The starting design is a 63-residue helical minibinder that lays its first helix across the TnpV protein from Eubacteriales, possibly represented here by a single domain.

Target sequence: MRLSYGYRPLRRDYLREYKPGLWMVLVNSGKLADHLKGIERMAEQRVDTLLPQLMKAAGVTEELKARDQMAWVGLVNYCWARADEIILADLVYA

Starting design: SLEQILAMLDAWARIERLNRRLLGKRRAAGAPPEELARLRRSVEEAKEQIEYLIRRYEEEVSQ

The early turns of that helix cover a largely hydrophobic surface, with the binder's Met8, Ala11, Trp12 and Ile15 set against the target's Met55, Met70, Trp72, Val73 and Val76. Farther along, binder arginines meet the target's N-terminal loop and its acidic Glu44 and Asp48. From the second helix, the binder's own Glu45 forms a salt bridge with target Lys65.

All structures and effects described here come from computation, with no experimental measurement. Each round makes substitutions in the parent sequence, the best binder design up to that point, and is judged against it.

## Round 1: Arg17

Valine goes in place of Arg17, which lies against the target's Leu3 and Tyr5 and hydrogen bonds to the backbone of its Ser4. Predicted binding is essentially unchanged, and the parent stays.

Valine keeps only the Tyr5 contact, and the binder's Arg14 loses its hydrogen bond to target Asn77. Arginine's extra reach along the loop apparently adds little.

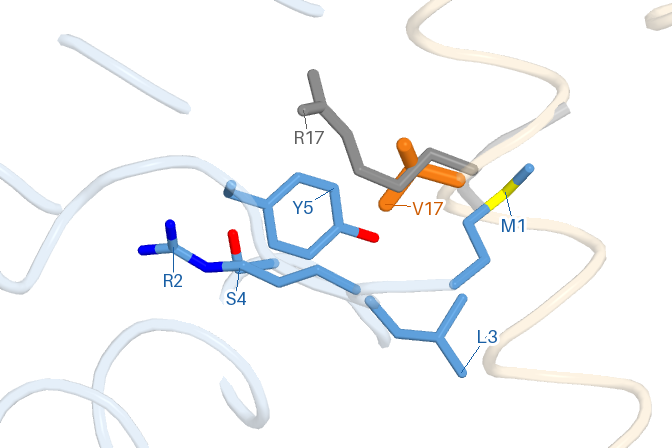
Valine (orange) in place of Arg17 (gray), with target residues Met1 through Tyr5 in blue. Each close-up shows one of several predicted models, with close polar atoms joined by dashes; some don't hold up in repeat predictions, and the text doesn't count them.

## Round 2: Arg14

This round puts glycine in place of Arg14, whose side chain rests on target Trp80 and hydrogen bonds to target Asn77. The predicted effect is strongly negative, and the substitution is dropped.

The variant cannot be placed on the target with confidence. Glycine has nothing to lay over the tryptophan ring, and its flexibility tends to destabilize helices, so both lost contact and a looser backbone may contribute.

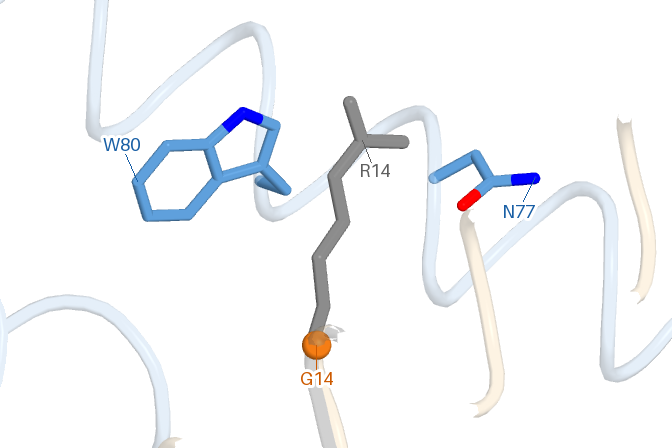
Glycine in place of Arg14, overlaid on the parent's pose beside target Asn77 and Trp80.

## Round 3: Arg21

Glutamine takes the place of Arg21. This arginine forms salt bridges with the target's Glu44 and Asp48, touches its Leu3 and Tyr5, and hydrogen bonds to the Leu3 backbone. The substitution is predicted to impair binding severely and is not kept.

Glutamine only grazes target Asp48. The binder's Arg17 shifts to pair with that aspartate, while its Lys25 lets go of it. A shorter, neutral side chain probably cannot span the acidic pair, and the rearrangement does not make up for it.

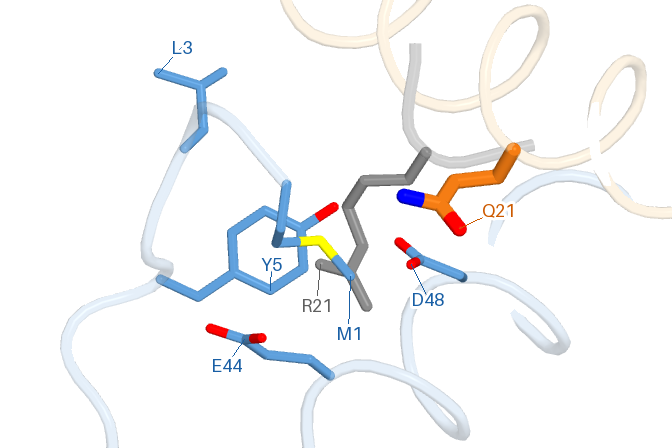
Glutamine in place of Arg21, with target Leu3, Tyr5, Glu44 and Asp48.

## Round 4: Ala13

Next comes phenylalanine in place of Ala13, which has no lasting contact with the target. The predicted effect is neutral, so alanine remains.

The ring finds no steady partner either. This position seems to have room for bulk but little to offer it.

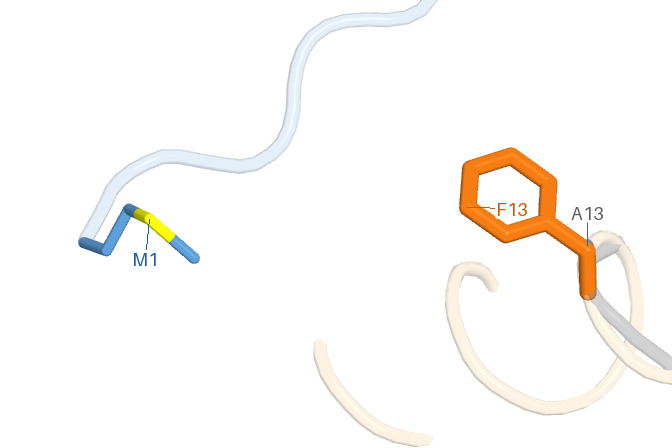
Phenylalanine in place of Ala13, with target Met1.

## Round 5: Ala13

The same noncontacting alanine now becomes serine. This is predicted to improve binding, and the Ser13 design becomes the parent sequence.

Serine just brushes target Met1. In this design the binder's Glu16 and Ile50 also touch Met1, and its Arg20 hydrogen bonds to the backbone of target Met1 and Arg2. A small polar residue may suit the end of the target chain, though serine's own faint contact hardly explains the gain.

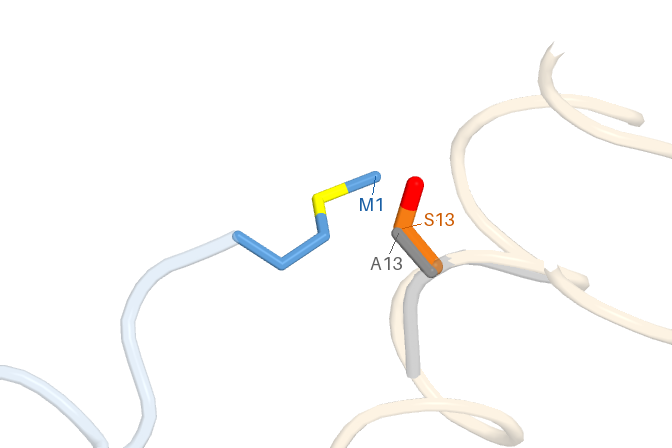
Serine in place of Ala13, near target Met1.

## Round 6: Arg14 and Arg21

Tryptophan goes in place of Arg14, the partner of target Asn77 and Trp80, and glutamate in place of Arg21, the partner of target Glu44 and Asp48. Together they have a large negative predicted effect, and both are discarded.

No reliable binding arrangement emerges. Glutamate would bring a negative charge to an acidic patch, and tryptophan may fit poorly where a flexible arginine lay, but their effects cannot be separated.

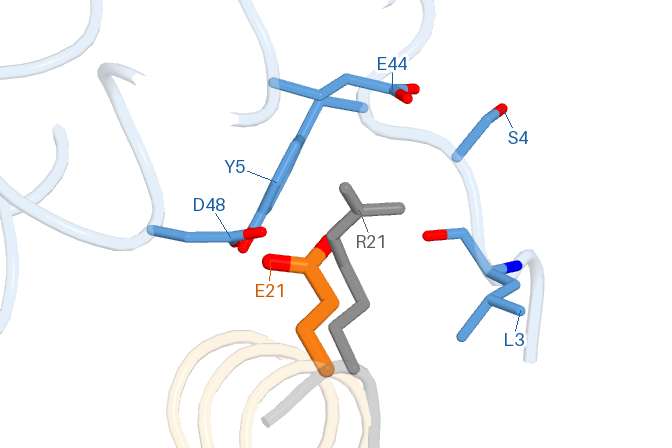
Glutamate in place of Arg21, overlaid on the parent's pose with target Leu3, Tyr5, Glu44 and Asp48.

## Round 7: Ala11 and Ser13

Here serine replaces Ala11, which nestles against target Val73 and Val76 and makes a backbone hydrogen bond to target Asn77. Methionine replaces Ser13, at the fringe of target Met1. Predicted binding is greatly impaired, and the parent stands.

The position of this variant on the target is uncertain. Since position 13 accepted phenylalanine, a hydroxyl pressed against the valines is the likelier problem, although neither substitution is tested alone.

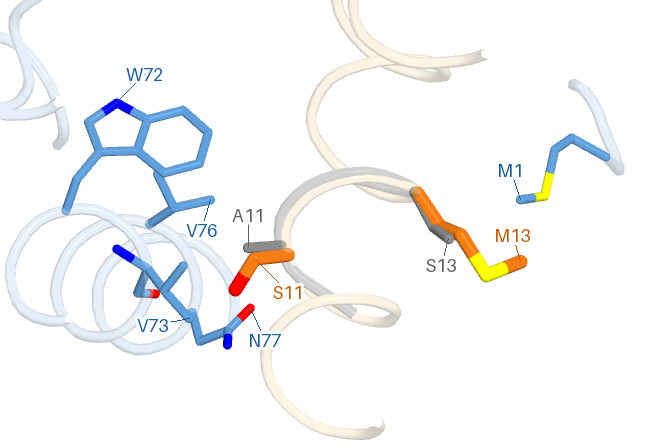
Serine in place of Ala11 and methionine in place of Ser13, overlaid on the parent's pose with target Met1, Val73, Val76 and Asn77.

## Round 8: Arg17

Glutamate is put in place of Arg17, which runs along target Leu3, Ser4 and Tyr5. The predicted effect is sharply negative, so arginine stays.

Like valine earlier, glutamate retains only the Tyr5 contact, but now the binder's Arg20 and Arg21 also lose hold of target Leu3. Because neutral valine was tolerated, the likely cause is the added negative charge near the target's Glu44 and Asp48.

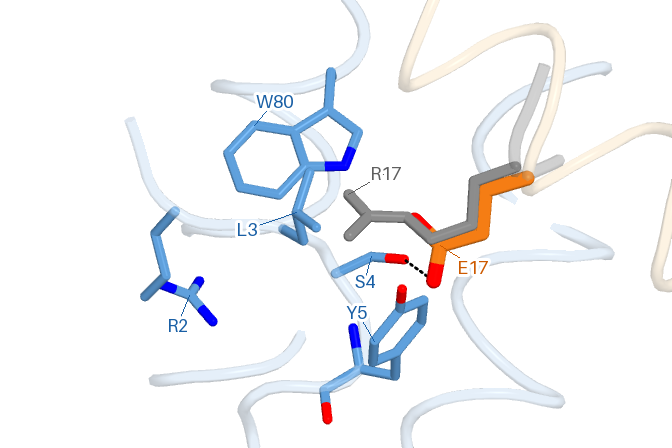
Glutamate in place of Arg17, with target Leu3, Ser4 and Tyr5.

## Round 9: Glu16 and Arg21

Aspartate goes in place of Glu16, which touches target Met1, and lysine in place of Arg21, which links the target's loop to its acidic pair. Both preserve charge. The combination is predicted to impair binding badly and is set aside.

Aspartate no longer reaches Met1. Lysine keeps the salt bridge to target Asp48 but misses Glu44 and the loop. Arginine's broad guanidinium group may matter as much as its charge, though the aspartate could share the blame.

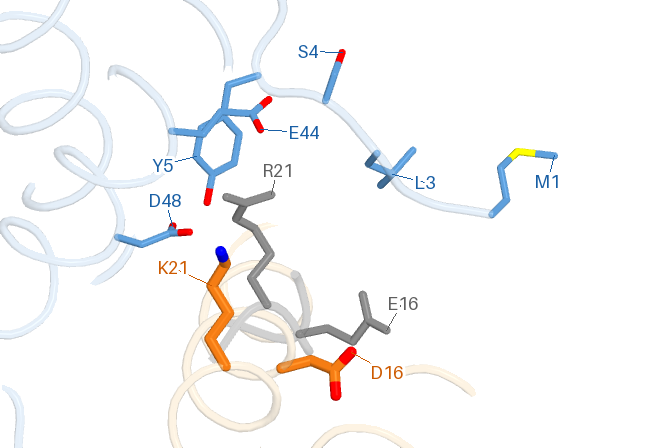
Lysine in place of Arg21 and aspartate in place of Glu16, with target Met1, Leu3, Glu44 and Asp48.

## Round 10: Arg21 and Ile50

Valine replaces Arg21, the partner of the target's acidic pair, while phenylalanine replaces Ile50, a second-helix residue touching target Met1. The predicted effect is negative, and neither is retained.

Valine touches target Asp48 without any charge pairing, and phenylalanine loses Met1. The binder's Arg17 picks up a salt bridge to target Glu44, which might explain why the loss is milder than in earlier rounds involving position 21.

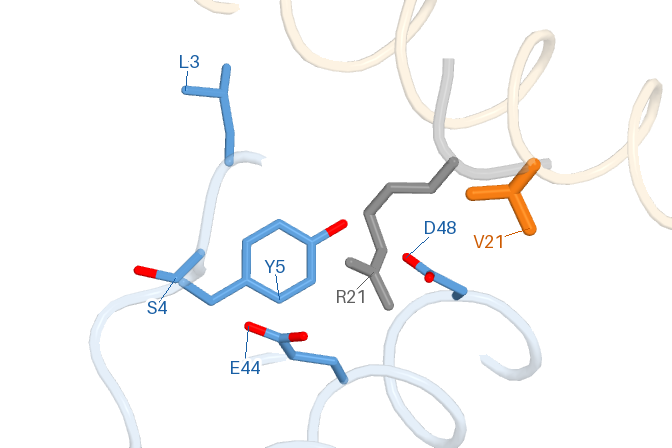
Valine in place of Arg21, with target Leu3, Tyr5, Glu44 and Asp48.

## Round 11: Arg17 and Arg20

Valine again takes the place of Arg17 beside the target's loop. Serine also replaces Arg20, which leans on target Leu3 and hydrogen bonds to the backbone of target Met1 and Arg2. Predicted binding stays about level, and the parent is kept.

Valine holds on to target Tyr5, serine only skims Met1 and Leu3, and the binder's Arg14 again loses its bond to target Asn77. These hydrogen bonds to the loop appear dispensable, perhaps because a chain end is mobile.

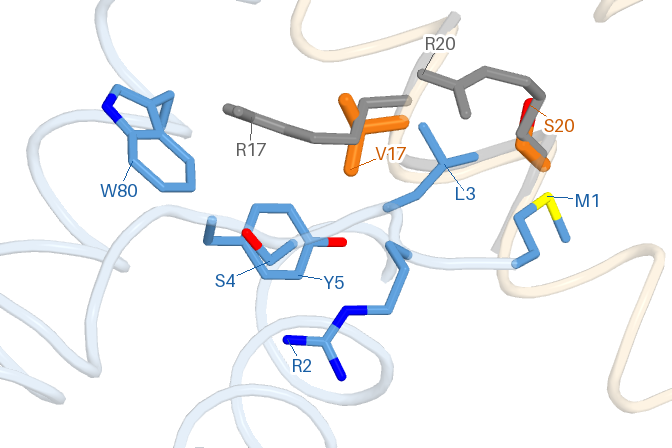
Valine in place of Arg17 and serine in place of Arg20, with target Met1 through Tyr5.

## Round 12: Leu18 and Arg20

Methionine goes in place of Leu18, which sits on target Leu51 and Pro52, and isoleucine in place of the loop-binding Arg20. The pair is predicted to impair binding and is dropped.

Methionine keeps leucine's partners and adds target Met55. Isoleucine touches target Leu3 without the hydrogen bonds, and the binder's Arg21 slips off Leu3. The contacts do not clearly explain the loss, and either substitution could be responsible.

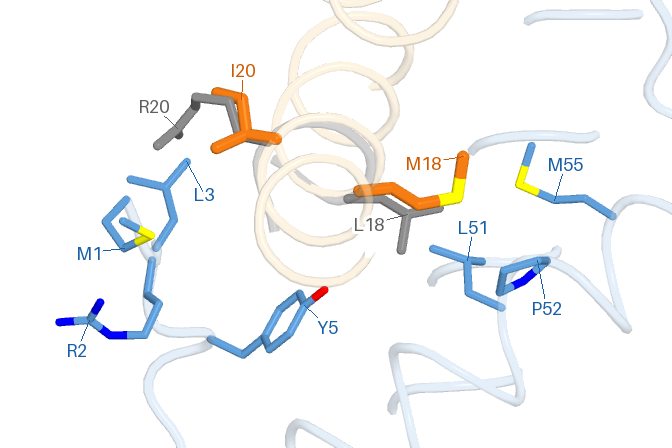
Methionine in place of Leu18 and isoleucine in place of Arg20, with target Leu3, Leu51, Pro52 and Met55.

## Round 13: Leu18 and Arg20

At the same positions, tyrosine replaces the leucine on target Leu51 and Pro52, and asparagine replaces the arginine on the target's loop. This time the predicted effect is heavily negative, and the parent carries on.

Tyrosine leaves Pro52 to lie against target Val47, Leu51 and Trp80, while asparagine makes no steady contact. The binder's Ile15 also loses target Met55. Position 20 tolerated serine alongside Val17, so the bulky ring may be disturbing how the helix sits.

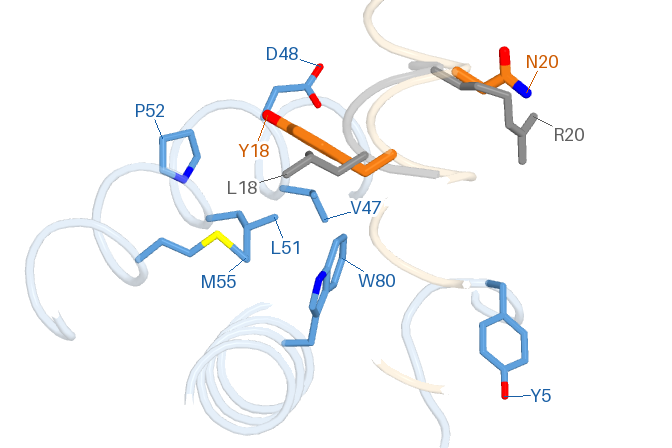
Tyrosine in place of Leu18 and asparagine in place of Arg20, with target Val47, Leu51, Pro52 and Trp80.

## Round 14: Ala11 and Lys25

Proline is put in place of Ala11, against the target's Val73 and Val76, and aspartate in place of Lys25, which forms a salt bridge with target Asp48. A major impairment of binding is predicted, and both are rejected.

The variant has no dependable placement. Proline tends to kink a helix, and aspartate would face a like charge, so either could be the cause.

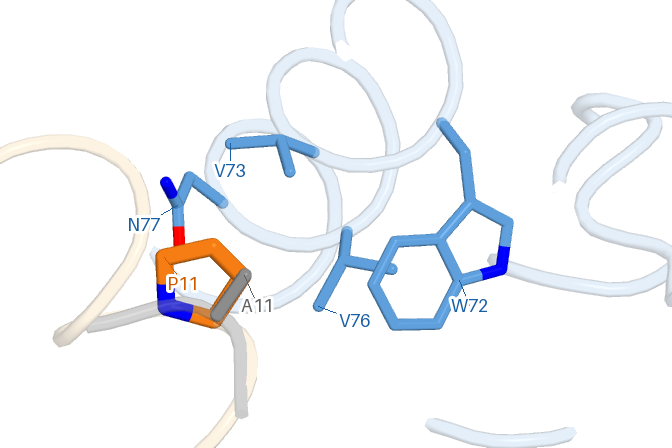
Proline in place of Ala11, overlaid on the parent's pose with target Trp72, Val73, Val76 and Asn77.

## Round 15: Asp10 and Arg27

Arginine goes in place of Asp10, which lightly touches target Asn77, and threonine in place of Arg27, which has no regular target contact. The predicted effect is positive, and both join Ser13 in the new parent sequence.

Arg10 likewise only brushes Asn77, and Thr27 stays clear of the target. The binder's Leu18 gains contact with target Asp48, while its Arg17 and Arg20 release target Leu3. These shifts do not obviously account for the gain, and neither substitution can be credited alone.

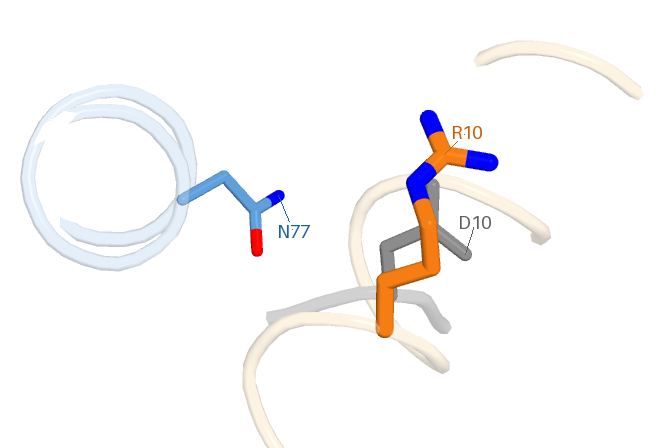
Arginine in place of Asp10, with target Asn77.

## Round 16: Arg14

Glycine in place of Arg14 is tried in this new parent, where the arginine still engages target Asn77 and Trp80. It is predicted to impair binding, though less drastically than in round 2, and is not kept.

Glycine has only marginal contact with Trp80. The binder's Arg17 loses target Tyr5, and its Arg21 loses the salt bridge to target Glu44. Binder Arg10 now settles against Asn77, which may partly cushion the loss.

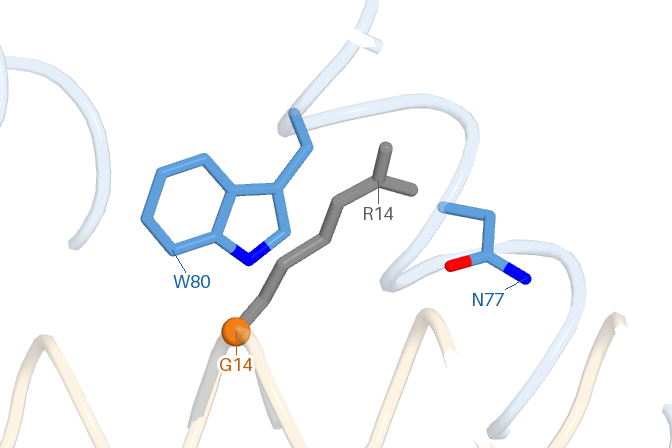
Glycine in place of Arg14, with target Asn77 and Trp80.

## What the predictions favor

The best design overall comes from round 15 and carries Arg10, Ser13 and Thr27. Its modelled interface is confident, and it is predicted to bind far better than the starting design.

Final design: SLEQILAMLRAWSRIERLNRRLLGKRTAAGAPPEELARLRRSVEEAKEQIEYLIRRYEEEVSQ

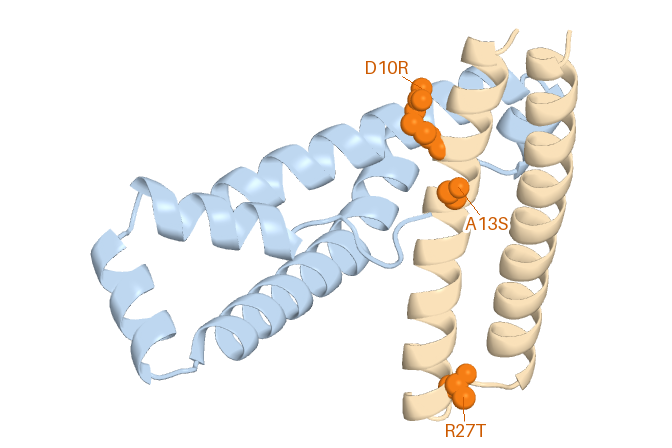
The final complex, with the target in pale blue, the binder in pale orange and the side chains that differ from the start as orange spheres.

The predictions favor a helix with a hydrophobic face and well-placed arginines. Binder Met8, Trp12 and Ile15 cover the target's nonpolar surface, and Glu45 pairs with target Lys65, though none of these was varied. Small, nonpolar Ala11 appears to suit target Val73 and Val76, and Leu18 suits target Leu51 and Pro52, with that evidence coming from paired substitutions.

The clearest preferences are for arginine at binder position 14, on target Trp80 and Asn77, and at position 21, bridging target Glu44 and Asp48. Positions 17 and 20 can give up their hydrogen bonds to the target's loop, although Arg17 pairs with Glu44 in the final design. At the edges, serine is favored at 13, as is the combination of Arg10 and Thr27.

The predictions argue against glycine at 14, any of the tested replacements at 21, and negative charge near the target's acidic pair, most clearly at 17. More tentatively, they discourage serine or proline at 11 and a bulky ring at 18.